# An antibody Fv against a DUF2946 family protein

The starting design is an antibody Fv that sits across helices, strands and loops of a DUF2946 family protein from Gammaproteobacteria.

Target: MEDWVQRALAKWPNVPHLYGWIHLDRRGQWFLQGERVDRPKLIDMMRFNYAADDRGCWFFQNGPQRGYVTLAYTPLVFRVQPGGDLIAHTDQTPMQIRQCYLDSDGSVVLDADLGAGCLDGEDLPWVLEHLDVQGGDSVESAVDAALGLPSGSQTTLRLDWRDRSIAVMRLDANAMPTSLGFEREPQPPEAGA

Starting design: VH: EVQLVQSGAEVKKPGSSVKVSCKASGGIFRHQVISWVRQAPGQGLEWMGVILPILGLTDYAQKFQGRVTITADESTSTAYMELSSLRSEDTAVYYCARESVIPKEDQNIYWGQGTLVTVSS VL: NFMLTQPHSVSESPGKTVTISCTRSSGSIGSNEVQWYQQRPGSAPTTVIYRFSERPSGVPDRFSGSIDSSSNSASLTISGLKTEDEADYYCQSYESGTLKEVFGGGTKLTVL

Here is the predicted structure of the unmutated complex.
């Protein structure tokens, strides 16, 4: 928590939180009321103040307010860097990946120490190069079989990352929030509907 | 045709407060970062604080924390800076400056004409 | 928390080229965007460079901005100096993760 945030909360403790104004897409791009933000200054402020509450709702602290974020998919978006390290859209590097998930469309989601994050589609070729198959099948055949499995199934695939072998499970996109503990569309706790 | 027009010069007594206005035209007001910067006679530019109306966000330089309040009125496209407990060393020209956070808008940084505030007995 | 240090003054003859430096005390100069402002006597500042090297519409192309990682500095370069370029020049950046701005102390350019 930045010092200026603590001072703002001390001054304006009852400022209402914002919902529906901020959106994070599948590429890790920020939007304010539908307009993409690309100013490094504002992106820096957002990514350094980005956190989750006890409901699994992700927000950034903006002075005395929380700006709750509507997610296109996951609260984090990962990219693969040269050498195979991961980086989040927040410029943080995960130190642990507990589980890898494959949705029915072939998207990859990682349950990392930082939180749940999807890989940008541009890094899917890297994933294919780093999948191992238990049982001697080709990677392509094993991926095709995995996509046909019911949500929640173990696959025969494992992801190699940093000399670790991480199990790959099939999980539908709709099941990710409950299974990984996040909320895509945060709502005010006292909404009347 | 972005333009920032500030309120006129003021003469104030020590211990009083001043509220300087900065009316923006052109662009979409709530998309703007509005900064306040002052310049004492013969001195450089000194940042005081900022407001970003789209997020309701304000921040202040530590030196001014507790004495400065920056607000905005979207209906009039006007930002305000209020400085309280004025001292003679607060005599300065006070500027507002703006920049857009939206990439398809003009990315230049525009300055108001300045407001002289003189603090004397 | 960093400071931006500029020379107090520089001078050069009309038609020549001058470079005004802006040295960052800690962290990389490239981590946070640098702006340059021109302030003529008795006037408000105007922007001559934003985002390290971009010129606003109406600013002559003889104004250019750059950074150098080895000296950890930004530079404003003005070629083909004109007497109207005589002004104070300020660099400005921001603290990472905040909207807090940091200004250099300013440089008085004299065109002789």

All structures and binding outcomes here are computed, not measured. Binder residues are marked HC (heavy chain) or LC (light chain) and numbered sequentially along each chain; unmarked residues are the target's.

In CDR-H2, HC L52, HC I54, HC L55 and HC L57 cover a hydrophobic surface including L32, L42, M45 and F60. Nearby, HC E99, LC E33 and LC E101 form salt bridges with the basic pair R39 and K41. This design is the first lead.

## 1. HC D59I

After HC D59I, the binder is predicted to hold the target about as tightly as the current lead does. This CDR-H2 aspartate has no steady contact. Isoleucine reaches W4, and the LC G97 backbone gains a hydrogen bond to D44, without evident benefit. The change is dropped.

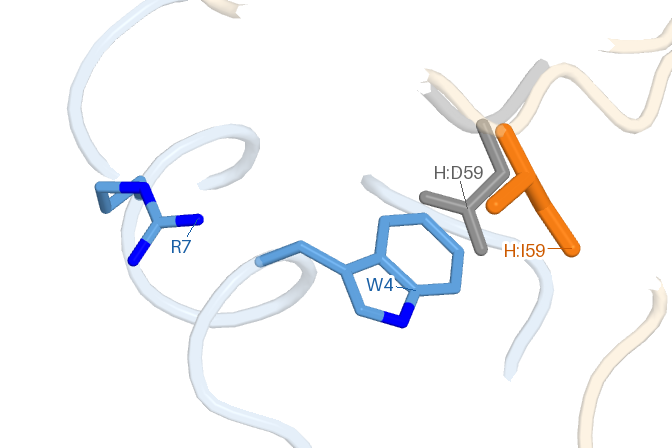
HC D59I near W4 and R7, with the old side chain gray, the new one orange and target residues blue. Only one of the repeated predictions is pictured each time, with dashes for its possible hydrogen bonds; the discussion ignores those that don't recur across predictions.

## 2. LC G97W

Set against the current lead, the LC G97W variant shows far inferior predicted binding. The CDR-L3 glycine grazes helical residues D44, M45, F48 and N49. Tryptophan yields no reliable pose, probably for lack of room, so glycine stays.

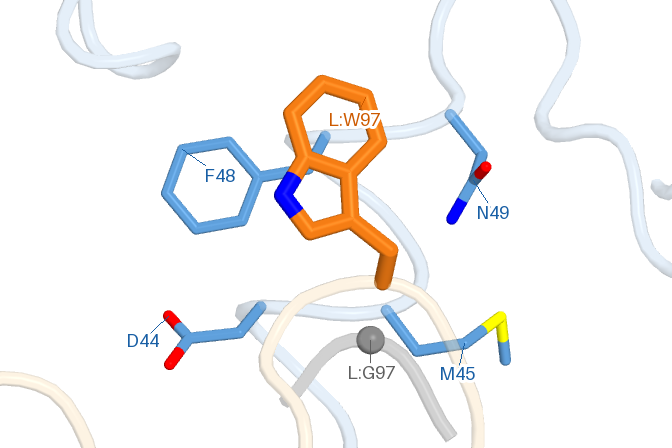
LC G97W beside target D44, M45, F48 and N49.

## 3. HC L55I

Following HC L55I, the modelled complex is more stable. Leucine lies against I22, L32 and F60, its backbone hydrogen-bonded to N62. Isoleucine meets L18 and F60, and the HC T58 backbone now bonds to N62. Branching nearer the backbone may seat the loop better. This design becomes the current lead.

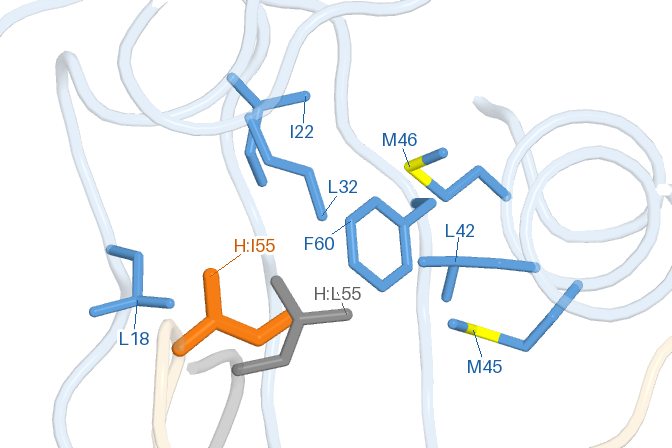
HC L55I among target L18, I22, L32, F60 and their neighbours.

## 4. HC T58P

Carrying HC T58P, the binder is expected to attach far less firmly. The backbone bond to N62 disappears, proline only brushes W4, and HC L57 leaves M45 and F60. Proline lacks an amide hydrogen and restricts the backbone, which plausibly outweighs some new packing elsewhere. Threonine stays.

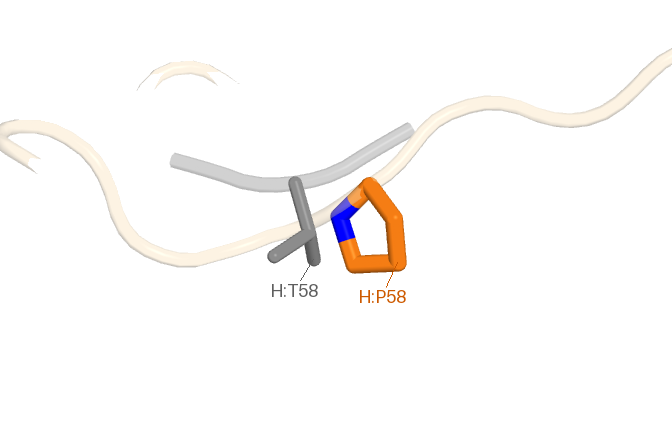
HC T58P, with no target residue close enough to be drawn.

## 5. HC L52D

In the HC L52D variant, the predicted hold on the target is far weaker. Leucine rests on L42, whereas aspartate leaves the complex without a dependable pose. Burying a charge against a hydrophobic side chain is the likely cost, and leucine is kept.

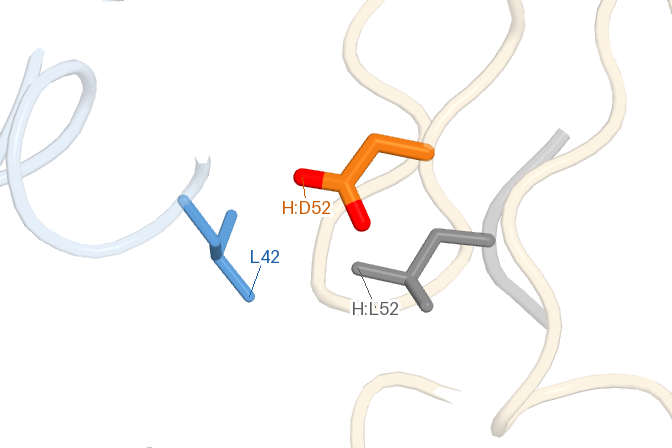
HC L52D next to target L42.

## 6. HC L57Y

With HC L57Y, the computed hold loosens. Leucine contacts M45, F60 and N62; tyrosine trades F60 for W4. Although CDR-L3 gains contacts with D44 and M45, the larger ring seems to fit this surface less well. The current lead stands.

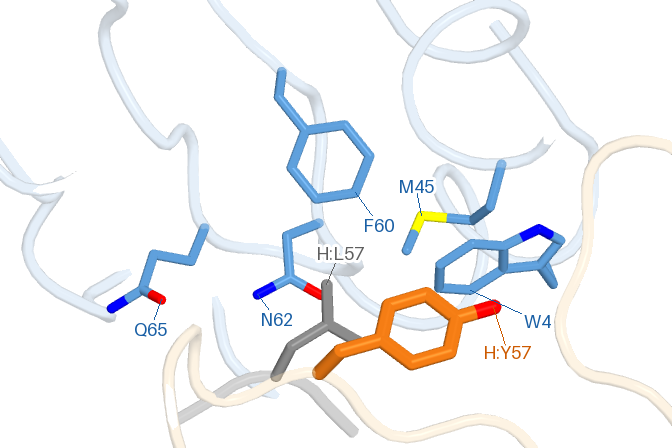
HC L57Y with target W4, M45, F60, N62 and Q65.

## 7. LC Y94F

After LC Y94F, the binder is predicted to hold on far more loosely than the current lead does. Both rings lie against K41, but only tyrosine hydrogen-bonds to its backbone. Since the side chains differ by just a hydroxyl, that group appears important. Tyrosine stays.

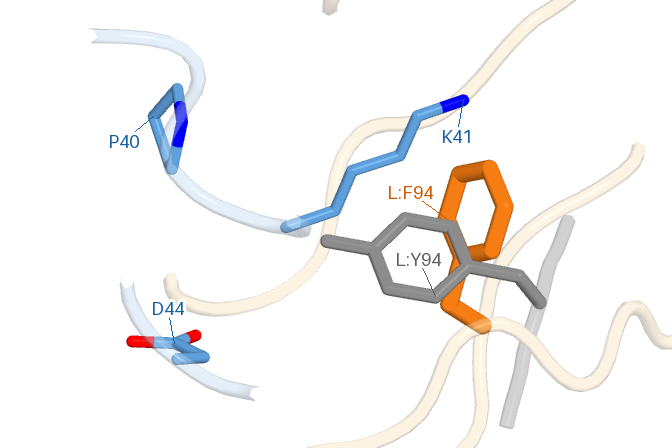
LC Y94F beside target P40, K41 and D44.

## 8. LC E101F

Compared with the current lead, the LC E101F variant has far inferior computed binding. In the lead, this CDR-L3 glutamate only skirts K41. Phenylalanine finds no steady partner, and LC Y94 loses its bond to the K41 backbone. Lost charge and added bulk may both contribute, and the change is dropped.

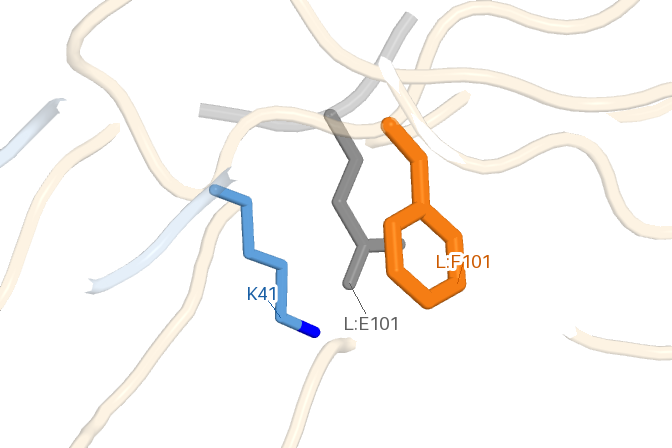
LC E101F near target K41.

## 9. LC E33S

Following LC E33S, the modelled complex is less stable. The CDR-L1 glutamate forms a salt bridge with R39, while short, neutral serine makes no lasting contact. HC E99 also loses its bridge to K41. New contacts elsewhere with R39, D44 and F48 apparently cannot compensate, so glutamate stays.

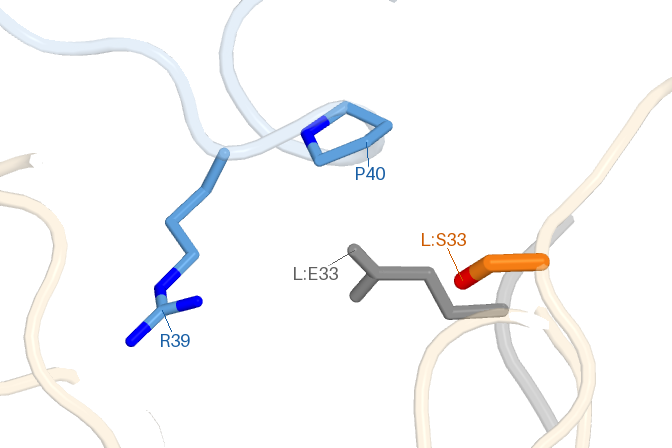
LC E33S near target R39 and P40.

## 10. HC R30K

Carrying HC R30K, the binder is expected to attach with about equal firmness. Arginine and lysine both hydrogen-bond to Q33 from CDR-H1, suggesting that either long donor serves. The current lead keeps arginine.

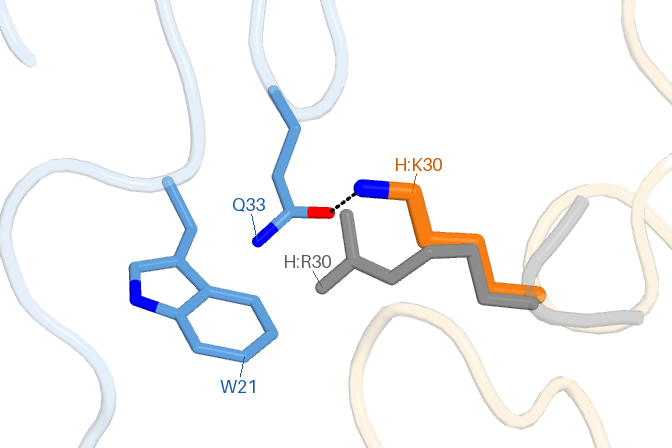
HC R30K with target W21 and Q33.

## 11. LC L99P

In the LC L99P variant, the predicted hold is weaker. Leucine leans on K41; proline contacts M45 and makes a backbone hydrogen bond to K41. That lysine switches its salt bridge from HC E99 to LC E101, while HC L57 loses F60 and HC T58 loses N62. These wider losses may outweigh the local gains. Leucine stays.

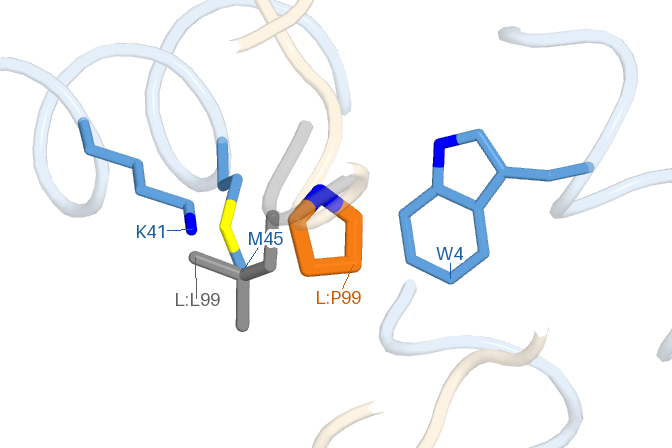
LC L99P with target W4, K41 and M45.

## 12. LC G97V

With LC G97V, the modelled hold loosens sharply. In the current lead, the glycine backbone hydrogen-bonds to N49. Valine, like tryptophan, gives no trustworthy pose, suggesting that the position needs glycine's small size or backbone freedom. The change is dropped.

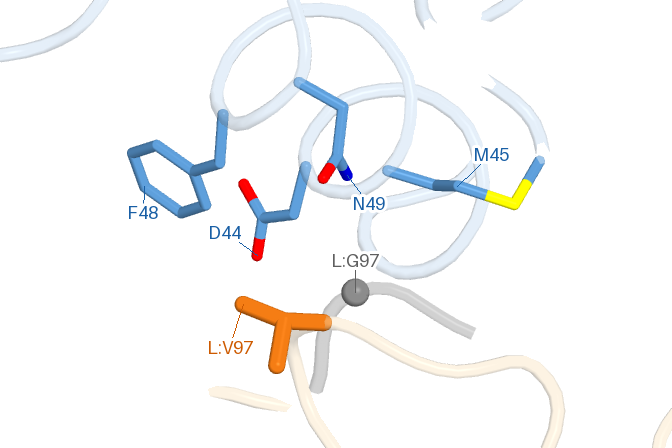
LC G97V beside target D44, M45, F48 and N49.

## 13. LC E101D

After LC E101D, the binder is predicted to hold on more tightly than the current lead does. Aspartate turns a glancing contact with K41 into a salt bridge, although HC E99 loses its own. LC L99 also reaches M45, but it does so in several poorer designs too, so the placement of the shorter acid is the likelier cause. This design becomes the current lead.

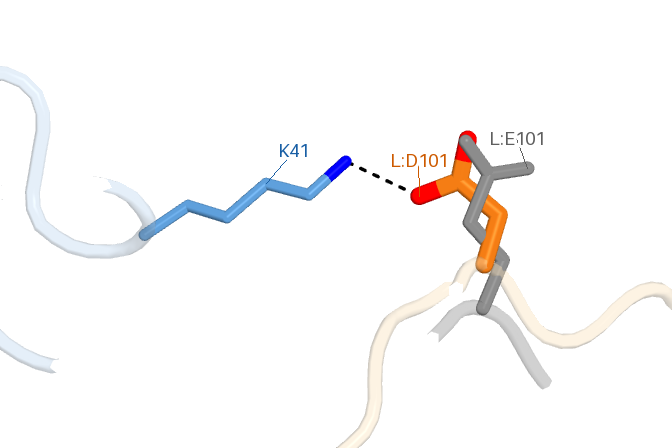
LC E101D next to target K41.

## 14. HC V33L

Set against the current lead, the HC V33L variant shows superior predicted binding. Valine in CDR-H1 makes no steady contact, and leucine only brushes R39 and K41. The benefit seems indirect: HC E99 settles against R39 and regains its bridge to K41, while HC V101 forms a backbone-to-backbone hydrogen bond with D38. The change is carried forward.

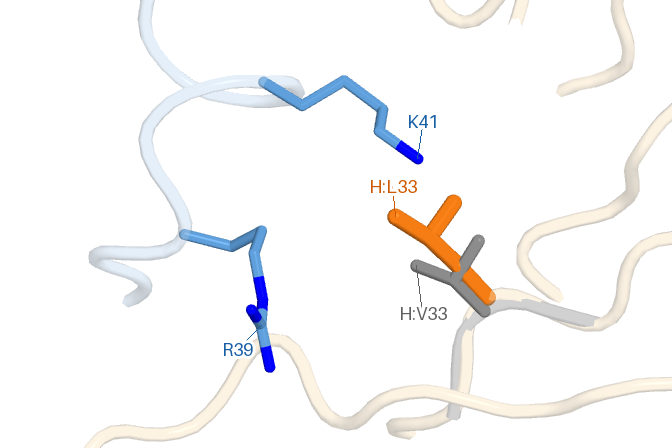
HC V33L near target R39 and K41, with the old binder laid onto the new pose.

## 15. HC P103A

Following HC P103A, the modelled complex is about equally stable. Alanine keeps this CDR-H3 proline's contacts with R36 and D38 and adds a backbone hydrogen bond to R36. Elsewhere, contacts gained with W21, D38 and D44 may be offset by those lost with E35 and V37. Proline stays.

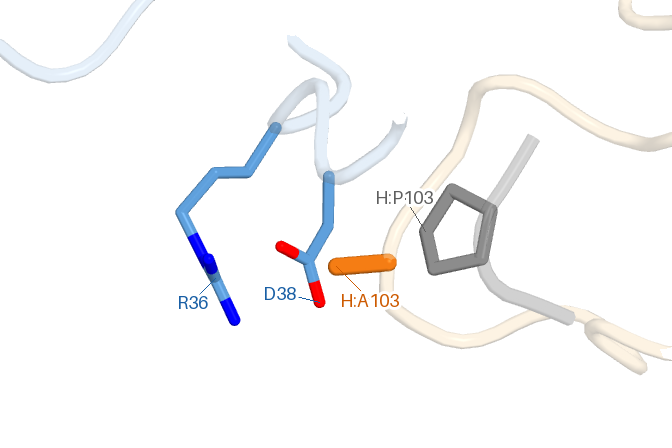
HC P103A beside target R36 and D38.

## 16. LC T98F

With LC T98F, the computed hold is essentially unchanged. Threonine grazes K41 and M45, and phenylalanine only K41, so the ring seems to find little to cover. LC S96 gains a contact with F48 to no clear effect, and the change is dropped.

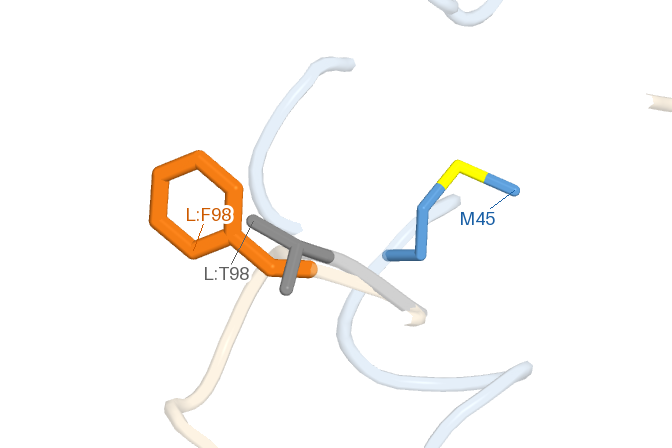
LC T98F near target M45.

## The final design and what the target wants

The best of the series is design 14, which combines HC L55I, LC E101D and HC V33L. It is predicted to bind far better than the start, and its interface is modelled with confidence.

Final design: VH: EVQLVQSGAEVKKPGSSVKVSCKASGGIFRHQLISWVRQAPGQGLEWMGVILPIIGLTDYAQKFQGRVTITADESTSTAYMELSSLRSEDTAVYYCARESVIPKEDQNIYWGQGTLVTVSS VL: NFMLTQPHSVSESPGKTVTISCTRSSGSIGSNEVQWYQQRPGSAPTTVIYRFSERPSGVPDRFSGSIDSSSNSASLTISGLKTEDEADYYCQSYESGTLKDVFGGGTKLTVL

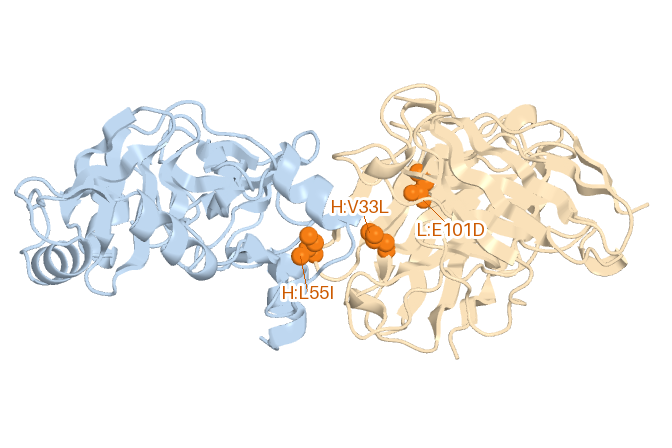
The final complex, with the target pale blue, the binder pale orange and side chains that differ from the start as orange spheres.

The predictions favor acids around R39 and K41: HC E99 bridging both, LC E33 facing R39, and aspartate at LC 101 facing K41. Leucine at HC 33 appears to support this network. Tyrosine is strongly preferred to phenylalanine at LC 94, although the final model shows only its packing against K41.

On the hydrophobic surface, they favor aliphatic side chains: HC L52 against L42, HC I55 against L18, W21 and L32, and HC L57 against W12, M45 and F60. Backbone hydrogen bonds from HC T58 to N62 and from LC G97 to N49 complete the fit.

The changes tried at HC 30, HC 59, HC 103 and LC 98 make little predicted difference. The models disfavor an acid at HC 52, tyrosine at HC 57, proline at HC 58 or LC 99, bulk at LC 97, and loss of the negative charge at LC 33 or LC 101.